A tryptophan, flanked in sequence by a phenylalanine and joined in the site by a second tryptophan, marks the binding surface of our target, the very short patch repair endonuclease of Gammaproteobacteria.

Target sequence: MADNHNSETRSRNMRAIKSSDTSIEKKVEKIIQGLGVSYRKQVADLPGKPDFVIDEYKAILFVHGCFWHGHKCYMFNPPATRREFWLKKIKYNINRDNAVINTLLDLDWKILIIWGCSLNGKYKLSDRDLSERIEEWLCEDYLCVEIDYKGIHQVYF

The starting design is a three-helix minibinder of 75 residues: MNLEELREEAKELFKDFYRRRDDDDRKEFFQETMDKVYKKLEKFGFDDEEIFDIVKEIMDEALEEYEEEEEEKRR

A model of the two together, with the target as the first chain:
């Protein structure tokens, strides 16, 4: 069995992996641009490296793939191969996400979580619906909300 | 097989999944797809941590290409 055993070769192979914005992040960015608000992307100096920050509203948007972030919807289907490992990784992501959200709320940020099931798949929301829900959140005093295929919902901690 | 060819094969497998994700057998097909991709990546020498990151990137690329192809069909 020939493979890449040394650390340098393995690191080189990993660096060949594409690092562009995800498909669902690109879709959300297009919608935010349509709203005409100023925003920052991939903000590394904040907890959780938020996908988008709208400073005018002190608002943070996270764009989460349902599988990767453990959203309990029809898209959540952990693989059977190495299932214990995959569930452990997803559980770690859920715990990190919750900790990040709590930290940002303590810093008086308002937060929107947009789930992948609202952005792609059978029950995705239209771009118009997404735009209206995001604008609604920006203009209201709701501190933490999520958008999934069922629409917009307040998140209570 | 080299890394680029491996990535392209895995991407095409996930695009096939996206074409069928609304079928009744979508969950079983995803499991079959993931098993195939996992075996290819393990054979190449990647460990579970590396496979998790690689699959995440490849699935996103596959979704983007699938959606682009679907948009072109509507023209």
């Amino acid at each position: 069995m020939a493979d890449n055993h040394n650390s340098e070769t393995r690191s080189r192979n990993m660096r060949a992996i594409k690092s562009s914005d995800t498909s669902i992040e690109k879709k959300v960015e297009k919608i935010i641009q349509g709203l005409g608000v100023s925003y920052r992307k991939q903000v590394a100096d904040l907890p959780g490296k938020p996908d988008f920050v709208i400073d005018e509203y002190k608002a943070i948007l996270f764009v989460h793939g349902c599988f990767w972030h453990g959203h309990k919807c029809y898209m959540f289907n952990p693989p059977a191969t190495r299932r214990e490992f995959w569930l452990k990784k997803i559980k770690y992501n859920i715990n990190r996400d919750n900790a990040v959200i709590n930290t940002l709320l303590d810093l008086d940020w308002k937060i929107l979580i947009i789930w992948g099931c609202s952005l792609n798949g059978k029950y995705k929301l239209s771009d118009r619906d997404l735009s209206e829900r995001i604008e609604e959140w920006l203009c209201e005093d709701y501190l933490c909300v999520e958008i999934d295929y069922k629409g917009i919902h307040q998140v209570y901690f | 097989m080299n890394l680029e060819e491996l990535r392209e094969e895995a991407k095409e497998l996930f695009k096939d999944f996206y074409r069928r994700r609304d079928d009744d057998d979508r969950k079983e097909f995803f499991q079959e797809t993931m098993d195939k991709v996992y075996k290819k990546l393990e054979k190449f020498g990647f460990d579970d941590e590396e496979i998790f990151d690689i699959v995440k990137e490849i699935m996103d690329e596959a979704l983007e290409e699938y959606e682009e192809e679907e948009e072109e069909k509507r023209r």

Every structure and binding outcome here is computed, and none is measured. Each candidate is built from the best design so far, the incumbent, and compared with it.

Q: What comes of tyrosine in place of Lys43 in the binder's second helix, with methionine in place of Phe52 in its third?

A: The candidate is predicted to bind far worse. Lys43 has no lasting contact, whereas Phe52 nestles among the target's Trp68, Phe85, Trp86 and Lys89. Losing that ring is the likelier cause, but the substitutions come together and the candidate cannot be placed reliably.

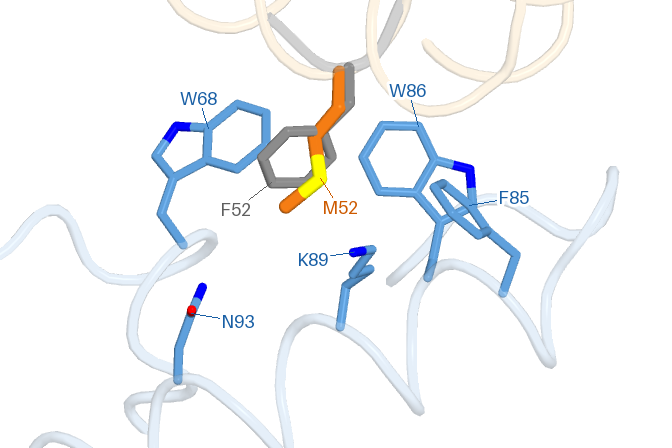
Methionine in place of Phe52 by target Trp68, Phe85 and Trp86, with the old side chain gray, the new orange and the target blue. These views use one predicted model apiece and draw its polar contacts as dashes; the text counts only contacts that most of the models share.

Q: And threonine in place of Arg21, in the first helix?

A: The modelled interface deteriorates sharply. Arginine hydrogen-bonds to the target's Asn120, and with threonine no dependable binding arrangement emerges. The short side chain probably cannot span the gap.

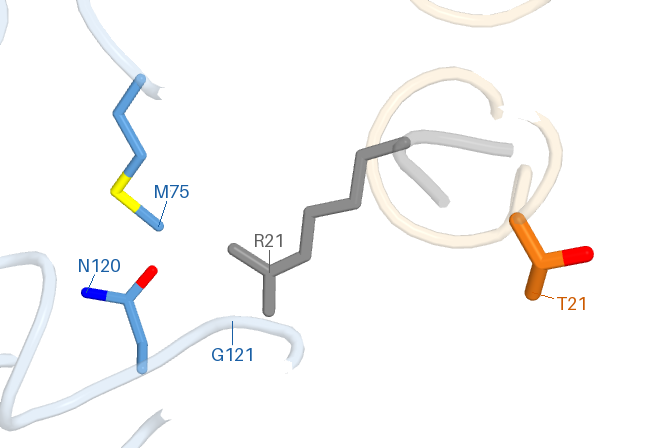
Threonine in place of Arg21, overlaid on the incumbent's pose, with target Met75, Asn120 and Gly121.

Q: How does glutamate in place of Asp22, next door, fare?

A: It is predicted to bind worse. Both acids rest against the target's Lys122, and glutamate adds a hydrogen bond to its backbone. Elsewhere, however, binder Glu57 leaves target Ile17 and binder Asp60 loses its bond to target Ser23, which may outweigh the gains.

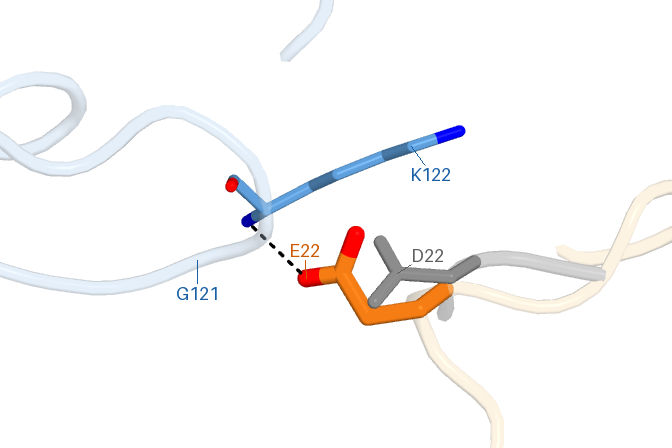
Glutamate in place of Asp22, beside target Gly121 and Lys122.

Q: What about glutamate in place of Arg21, with glutamine in place of Ile54 in the third helix?

A: Predicted binding is far worse. The binder shifts, glutamate loses the bond to target Asn120, and glutamine abandons isoleucine's hydrophobic contacts with target Met14 and Ile17. The reversed charge, the added polarity or both could be responsible.

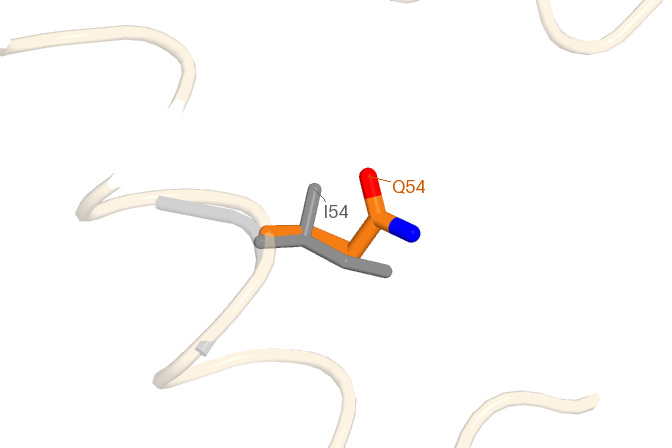
Glutamine in place of Ile54, with the old binder overlaid on the new pose.

Q: Suppose the third helix takes valine in place of Asp48?

A: The modelled interface deteriorates. Aspartate forms a salt bridge with the target's Arg82 and leans on its Phe85. Valine keeps only the Phe85 contact, suggesting that hydrophobic bulk cannot replace the charge pair.

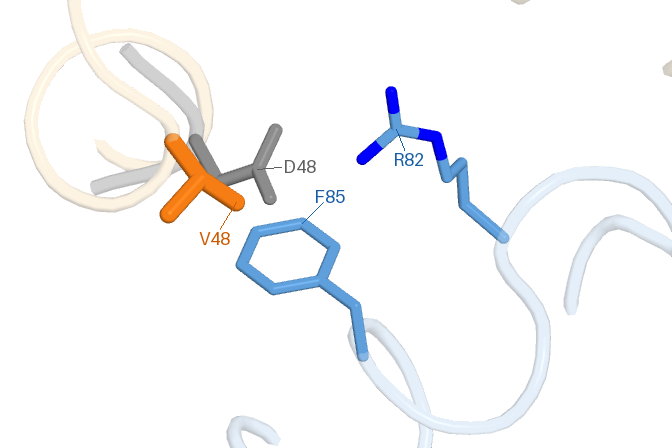
Valine in place of Asp48, with target Arg82 and Phe85.

Q: Further along, what does histidine in place of Lys56 do?

A: Predicted binding is essentially unchanged, so the incumbent stays. Histidine lies against the target's Trp68 as lysine does, and either seems able to cover that ring. Binder Asp47 loses its salt bridge to target Arg10 without evident net cost.

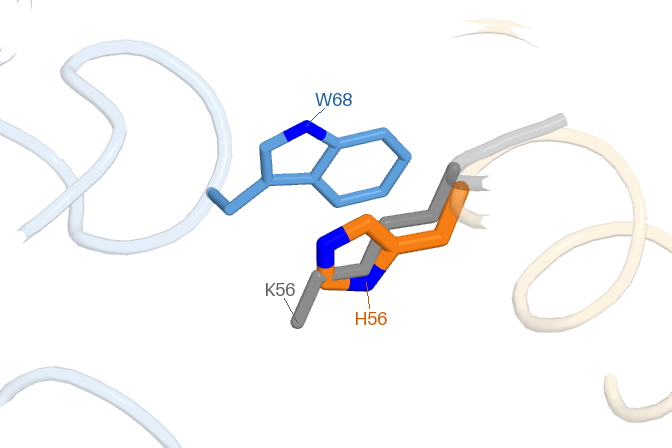
Histidine in place of Lys56, against target Trp68.

Q: And aspartate in place of Glu64, on the same helix?

A: This candidate is predicted to bind worse. Glutamate reaches the target's Lys26 to form a salt bridge, while aspartate, one carbon shorter, hydrogen-bonds to target Ser23. Binder Asp60 loses its own bond to that serine, so the exchange appears a poor one.

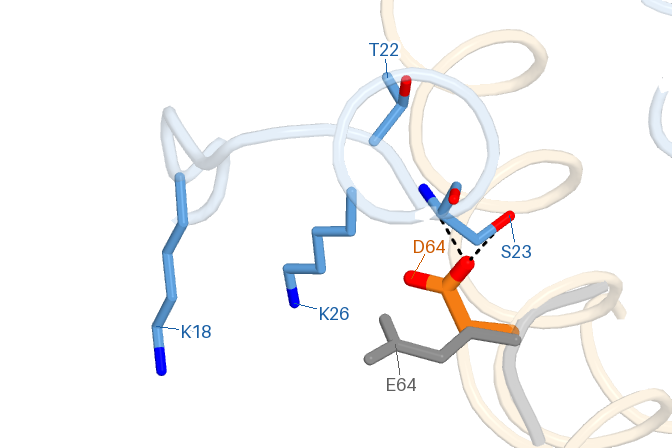
Aspartate in place of Glu64, near target Ser23 and Lys26.

Q: What follows from asparagine in place of Arg21, with tryptophan in place of Asp47 in the loop before the third helix?

A: The modelled interface deteriorates greatly. Asparagine gives up the bond to target Asn120, and tryptophan touches target Arg10 without aspartate's salt bridge. The threonine result casts suspicion on losing Arg21, though this pair cannot apportion the blame.

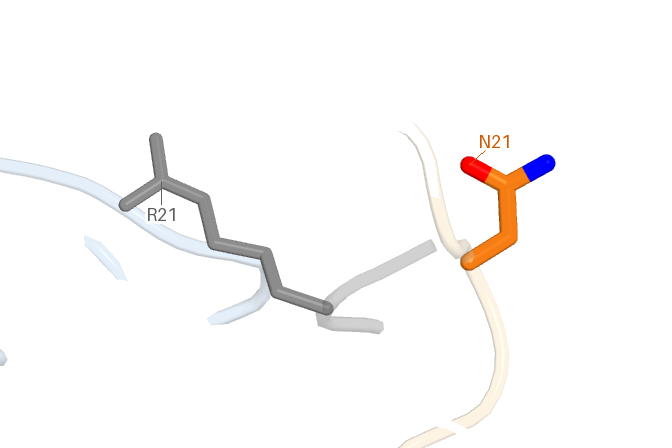
Asparagine in place of Arg21, with the old binder overlaid on the new pose.

Q: How about isoleucine in place of Gln31, in the second helix?

A: It is predicted to bind worse. Glutamine hydrogen-bonds to a target loop, at Asn77 and the backbone of Pro78 and Ala80. Isoleucine only grazes that loop, and binder Lys27 loses its backbone bond to Asn77 too. The branched side chain may fit poorly here.

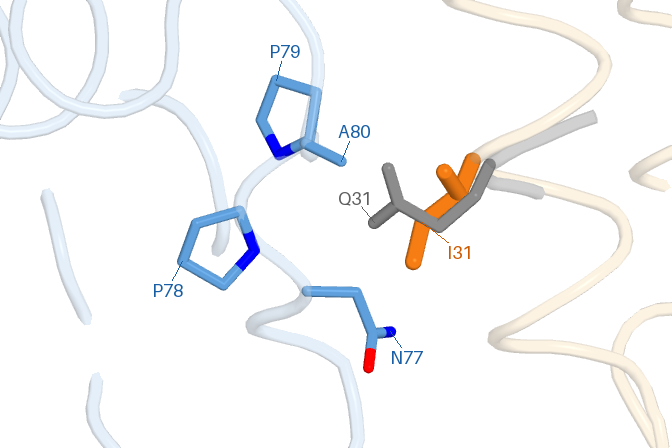
Isoleucine in place of Gln31, along target Asn77 to Ala80.

Q: And proline in place of Gln31?

A: The modelled interface improves, making this the incumbent. Proline also forfeits glutamine's hydrogen bonds, so they are dispensable. It sits against target Asn77 and the binder shifts, bringing its Phe30 to target Phe67 and its Asp25 to target Lys122 and Tyr123, while its Ile54 leaves target Ile17. The compact ring may permit better seating overall.

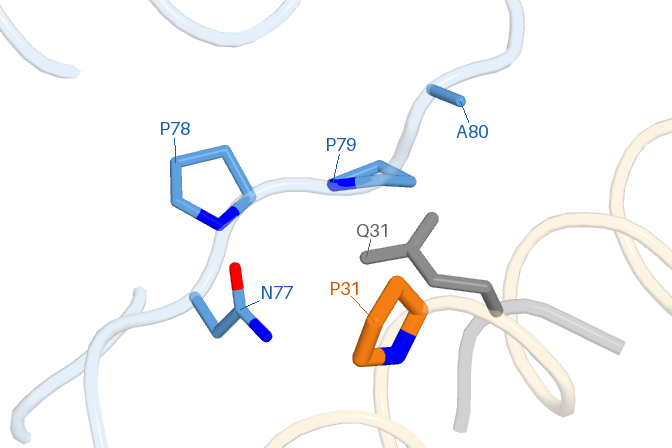
Proline in place of Gln31, along target Asn77 to Ala80.

Q: With Pro31 carried forward, what does valine in place of Glu67 do, late in the third helix?

A: Predicted binding worsens. Glutamate hydrogen-bonds to the target's Ser23, which valine merely brushes. Binder Asp60 and Leu63 also lose contacts with that serine, suggesting that a polar partner helps secure this end.

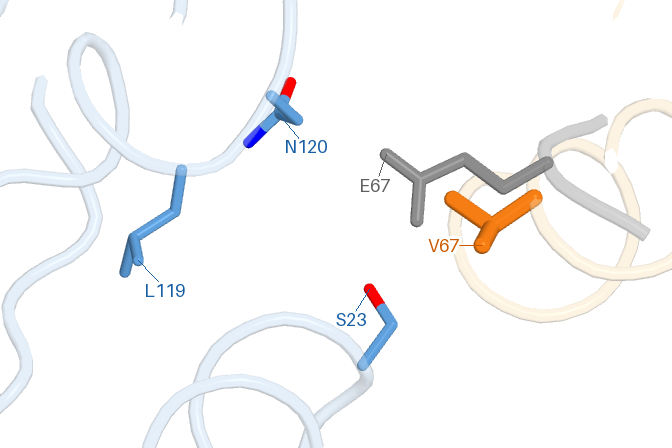
Valine in place of Glu67, with target Ser23, Leu119 and Asn120.

Q: What about tyrosine in place of Arg21?

A: The modelled interface deteriorates. In this incumbent, arginine touches target Met75 besides bonding to Asn120. Tyrosine finds no lasting partner and the binder moves, so size alone apparently cannot replace arginine's flexible reach and charged tip.

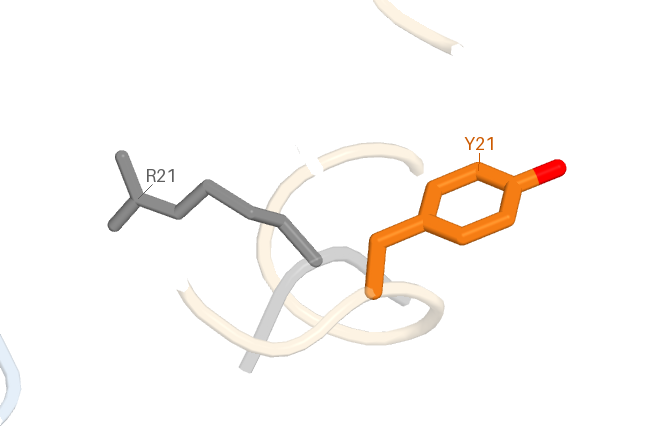
Tyrosine in place of Arg21, with the old binder overlaid on the new pose.

Q: Suppose we have leucine in place of Ile54?

A: The candidate is predicted to bind better and becomes the incumbent. Isoleucine has no stable contact by now, but leucine reaches the target's Ile17, plausibly because it branches farther from the backbone. Binder Met34 also meets target Phe67, and binder Glu50 regains target Met14.

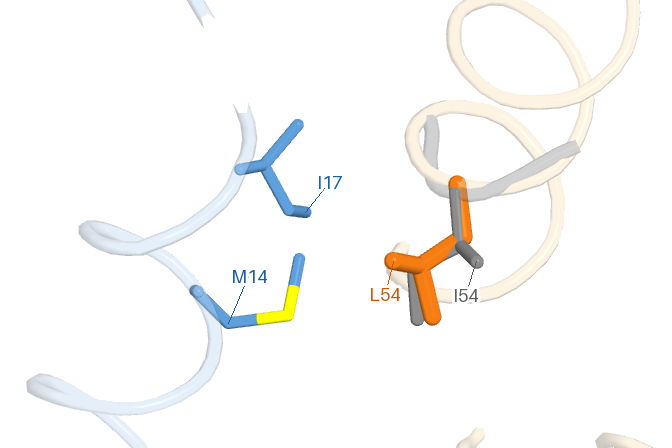
Leucine in place of Ile54, with target Met14 and Ile17.

Q: Keeping Pro31 and Leu54, what comes of aspartate in place of Phe30 in the second helix, with alanine in place of Phe46 in the following loop?

A: Predicted binding is far worse. Phe30 covers target Phe67 and Phe46 covers target Met14, but neither replacement holds a contact. The binder shifts and its Arg21 releases target Asn120. Lost hydrophobic packing is a likely cause, though neither ring is tested alone.

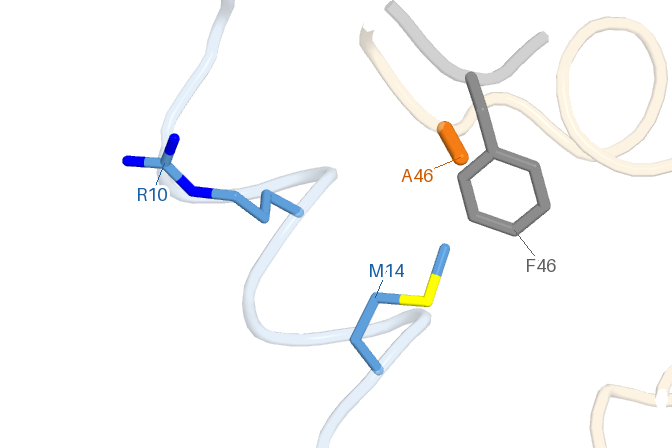
Alanine in place of Phe46, near target Arg10 and Met14.

Q: And tyrosine in place of Phe46, with tryptophan in place of Asp53 in the third helix?

A: The modelled interface holds about level, and neither substitution is kept. Tyrosine trades target Met14 for contact with Arg10 and a hydrogen bond to Asn13, perhaps an even exchange. Aspartate only skims Met14, and tryptophan settles on no target residue.

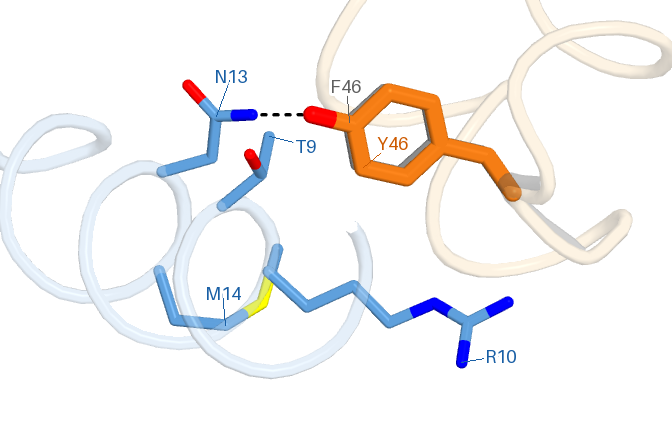
Tyrosine in place of Phe46, with target Arg10, Asn13 and Met14.

Q: How does serine in place of Glu28, in the second helix, fare alongside glycine in place of Glu64?

A: The pair is predicted to bind about as well as the incumbent, which remains. Serine turns a glancing contact with target Asn77 into a hydrogen bond. Glycine surrenders the salt bridge to target Lys26, but its backbone bonds to target Ser23. Gains may offset losses.

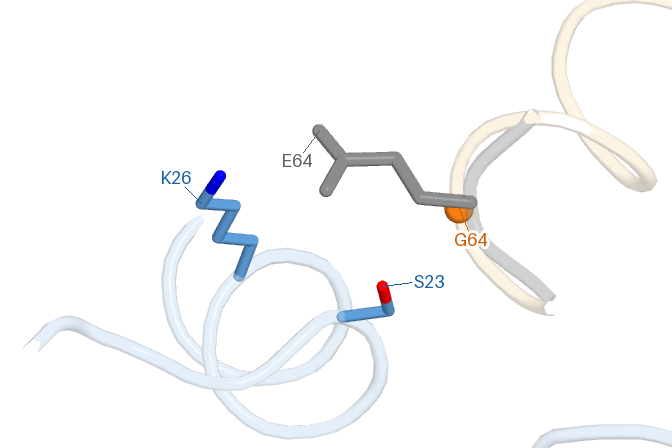
Glycine in place of Glu64, near target Ser23 and Lys26.

Q: What does tryptophan in place of Met34 do in the second helix?

A: Predicted binding hardly changes, and methionine stays. Tryptophan keeps methionine's contacts with target Phe67, Pro79 and Trp86, adding Trp68 and a bond to the Thr81 backbone, while binder Asp35 stops packing against Thr81. The richer contacts do not explain the flat result.

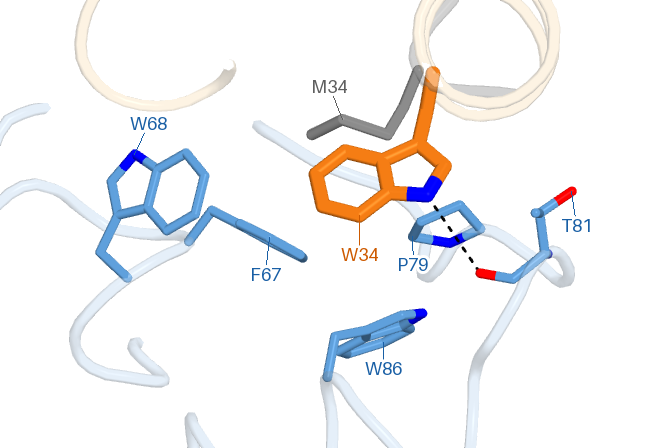
Tryptophan in place of Met34, among target Phe67, Trp68, Pro79, Thr81 and Trp86.

Q: What about tyrosine in place of Phe52 and glutamine in place of Glu57, both in the third helix?

A: The modelled interface improves, and both are kept. Tyrosine preserves the ring's contacts with target Trp68, Phe85, Trp86 and Lys89 and adds a hydrogen bond to Asn93. Glutamine still touches target Ile17 and Lys18 but loses glutamate's bond to the Lys18 backbone. The new hydroxyl is an appealing explanation, although no candidate isolates it.

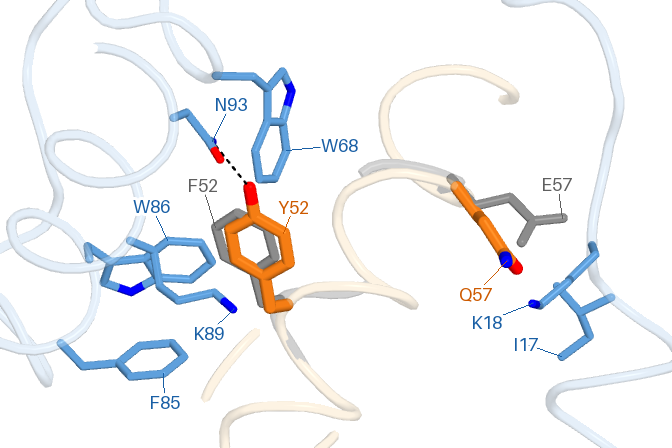
Tyrosine in place of Phe52 and glutamine in place of Glu57, with target Ile17, Lys18, Trp68, Trp86 and Asn93.

The best design overall carries Pro31, Tyr52, Leu54 and Gln57, and is predicted to bind far better than the start, with a confidently modelled interface: MNLEELREEAKELFKDFYRRRDDDDRKEFFPETMDKVYKKLEKFGFDDEEIYDLVKQIMDEALEEYEEEEEEKRR

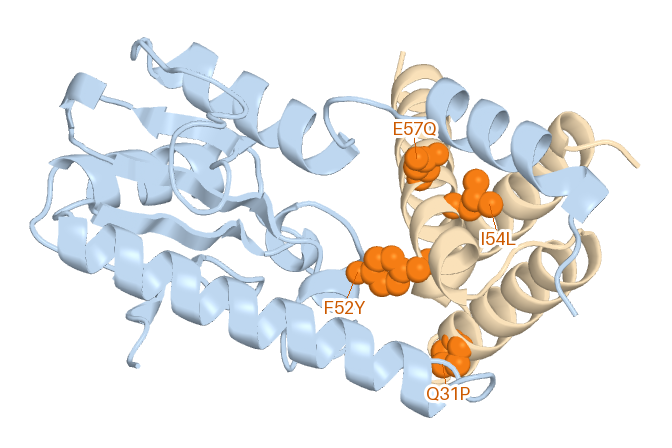
The final complex, target pale blue and binder pale orange, with side chains that differ from the start as orange spheres.

What, then, does this target want? The predictions favor an aromatic ring at binder position 52, set among the target's Trp68, Phe85 and Trp86, possibly with a hydroxyl for Asn93. They favor arginine at 21 for target Asn120, proline at 31 against the Asn77 loop and, with that proline present, leucine at 54 by target Met14 and Ile17. Acids suit binder positions 48, 64 and 67, facing target Arg82, Lys26 and Ser23 respectively, although glycine at 64 is tolerated alongside serine at 28.

The predictions argue against replacing the binder's Arg21, stripping the rings from its positions 30 and 46 together, or putting valine at 48 or 67. Length matters even when charge is kept, as at 22 and 64, and extra bulk at 34 brings more contacts with no expected gain in binding.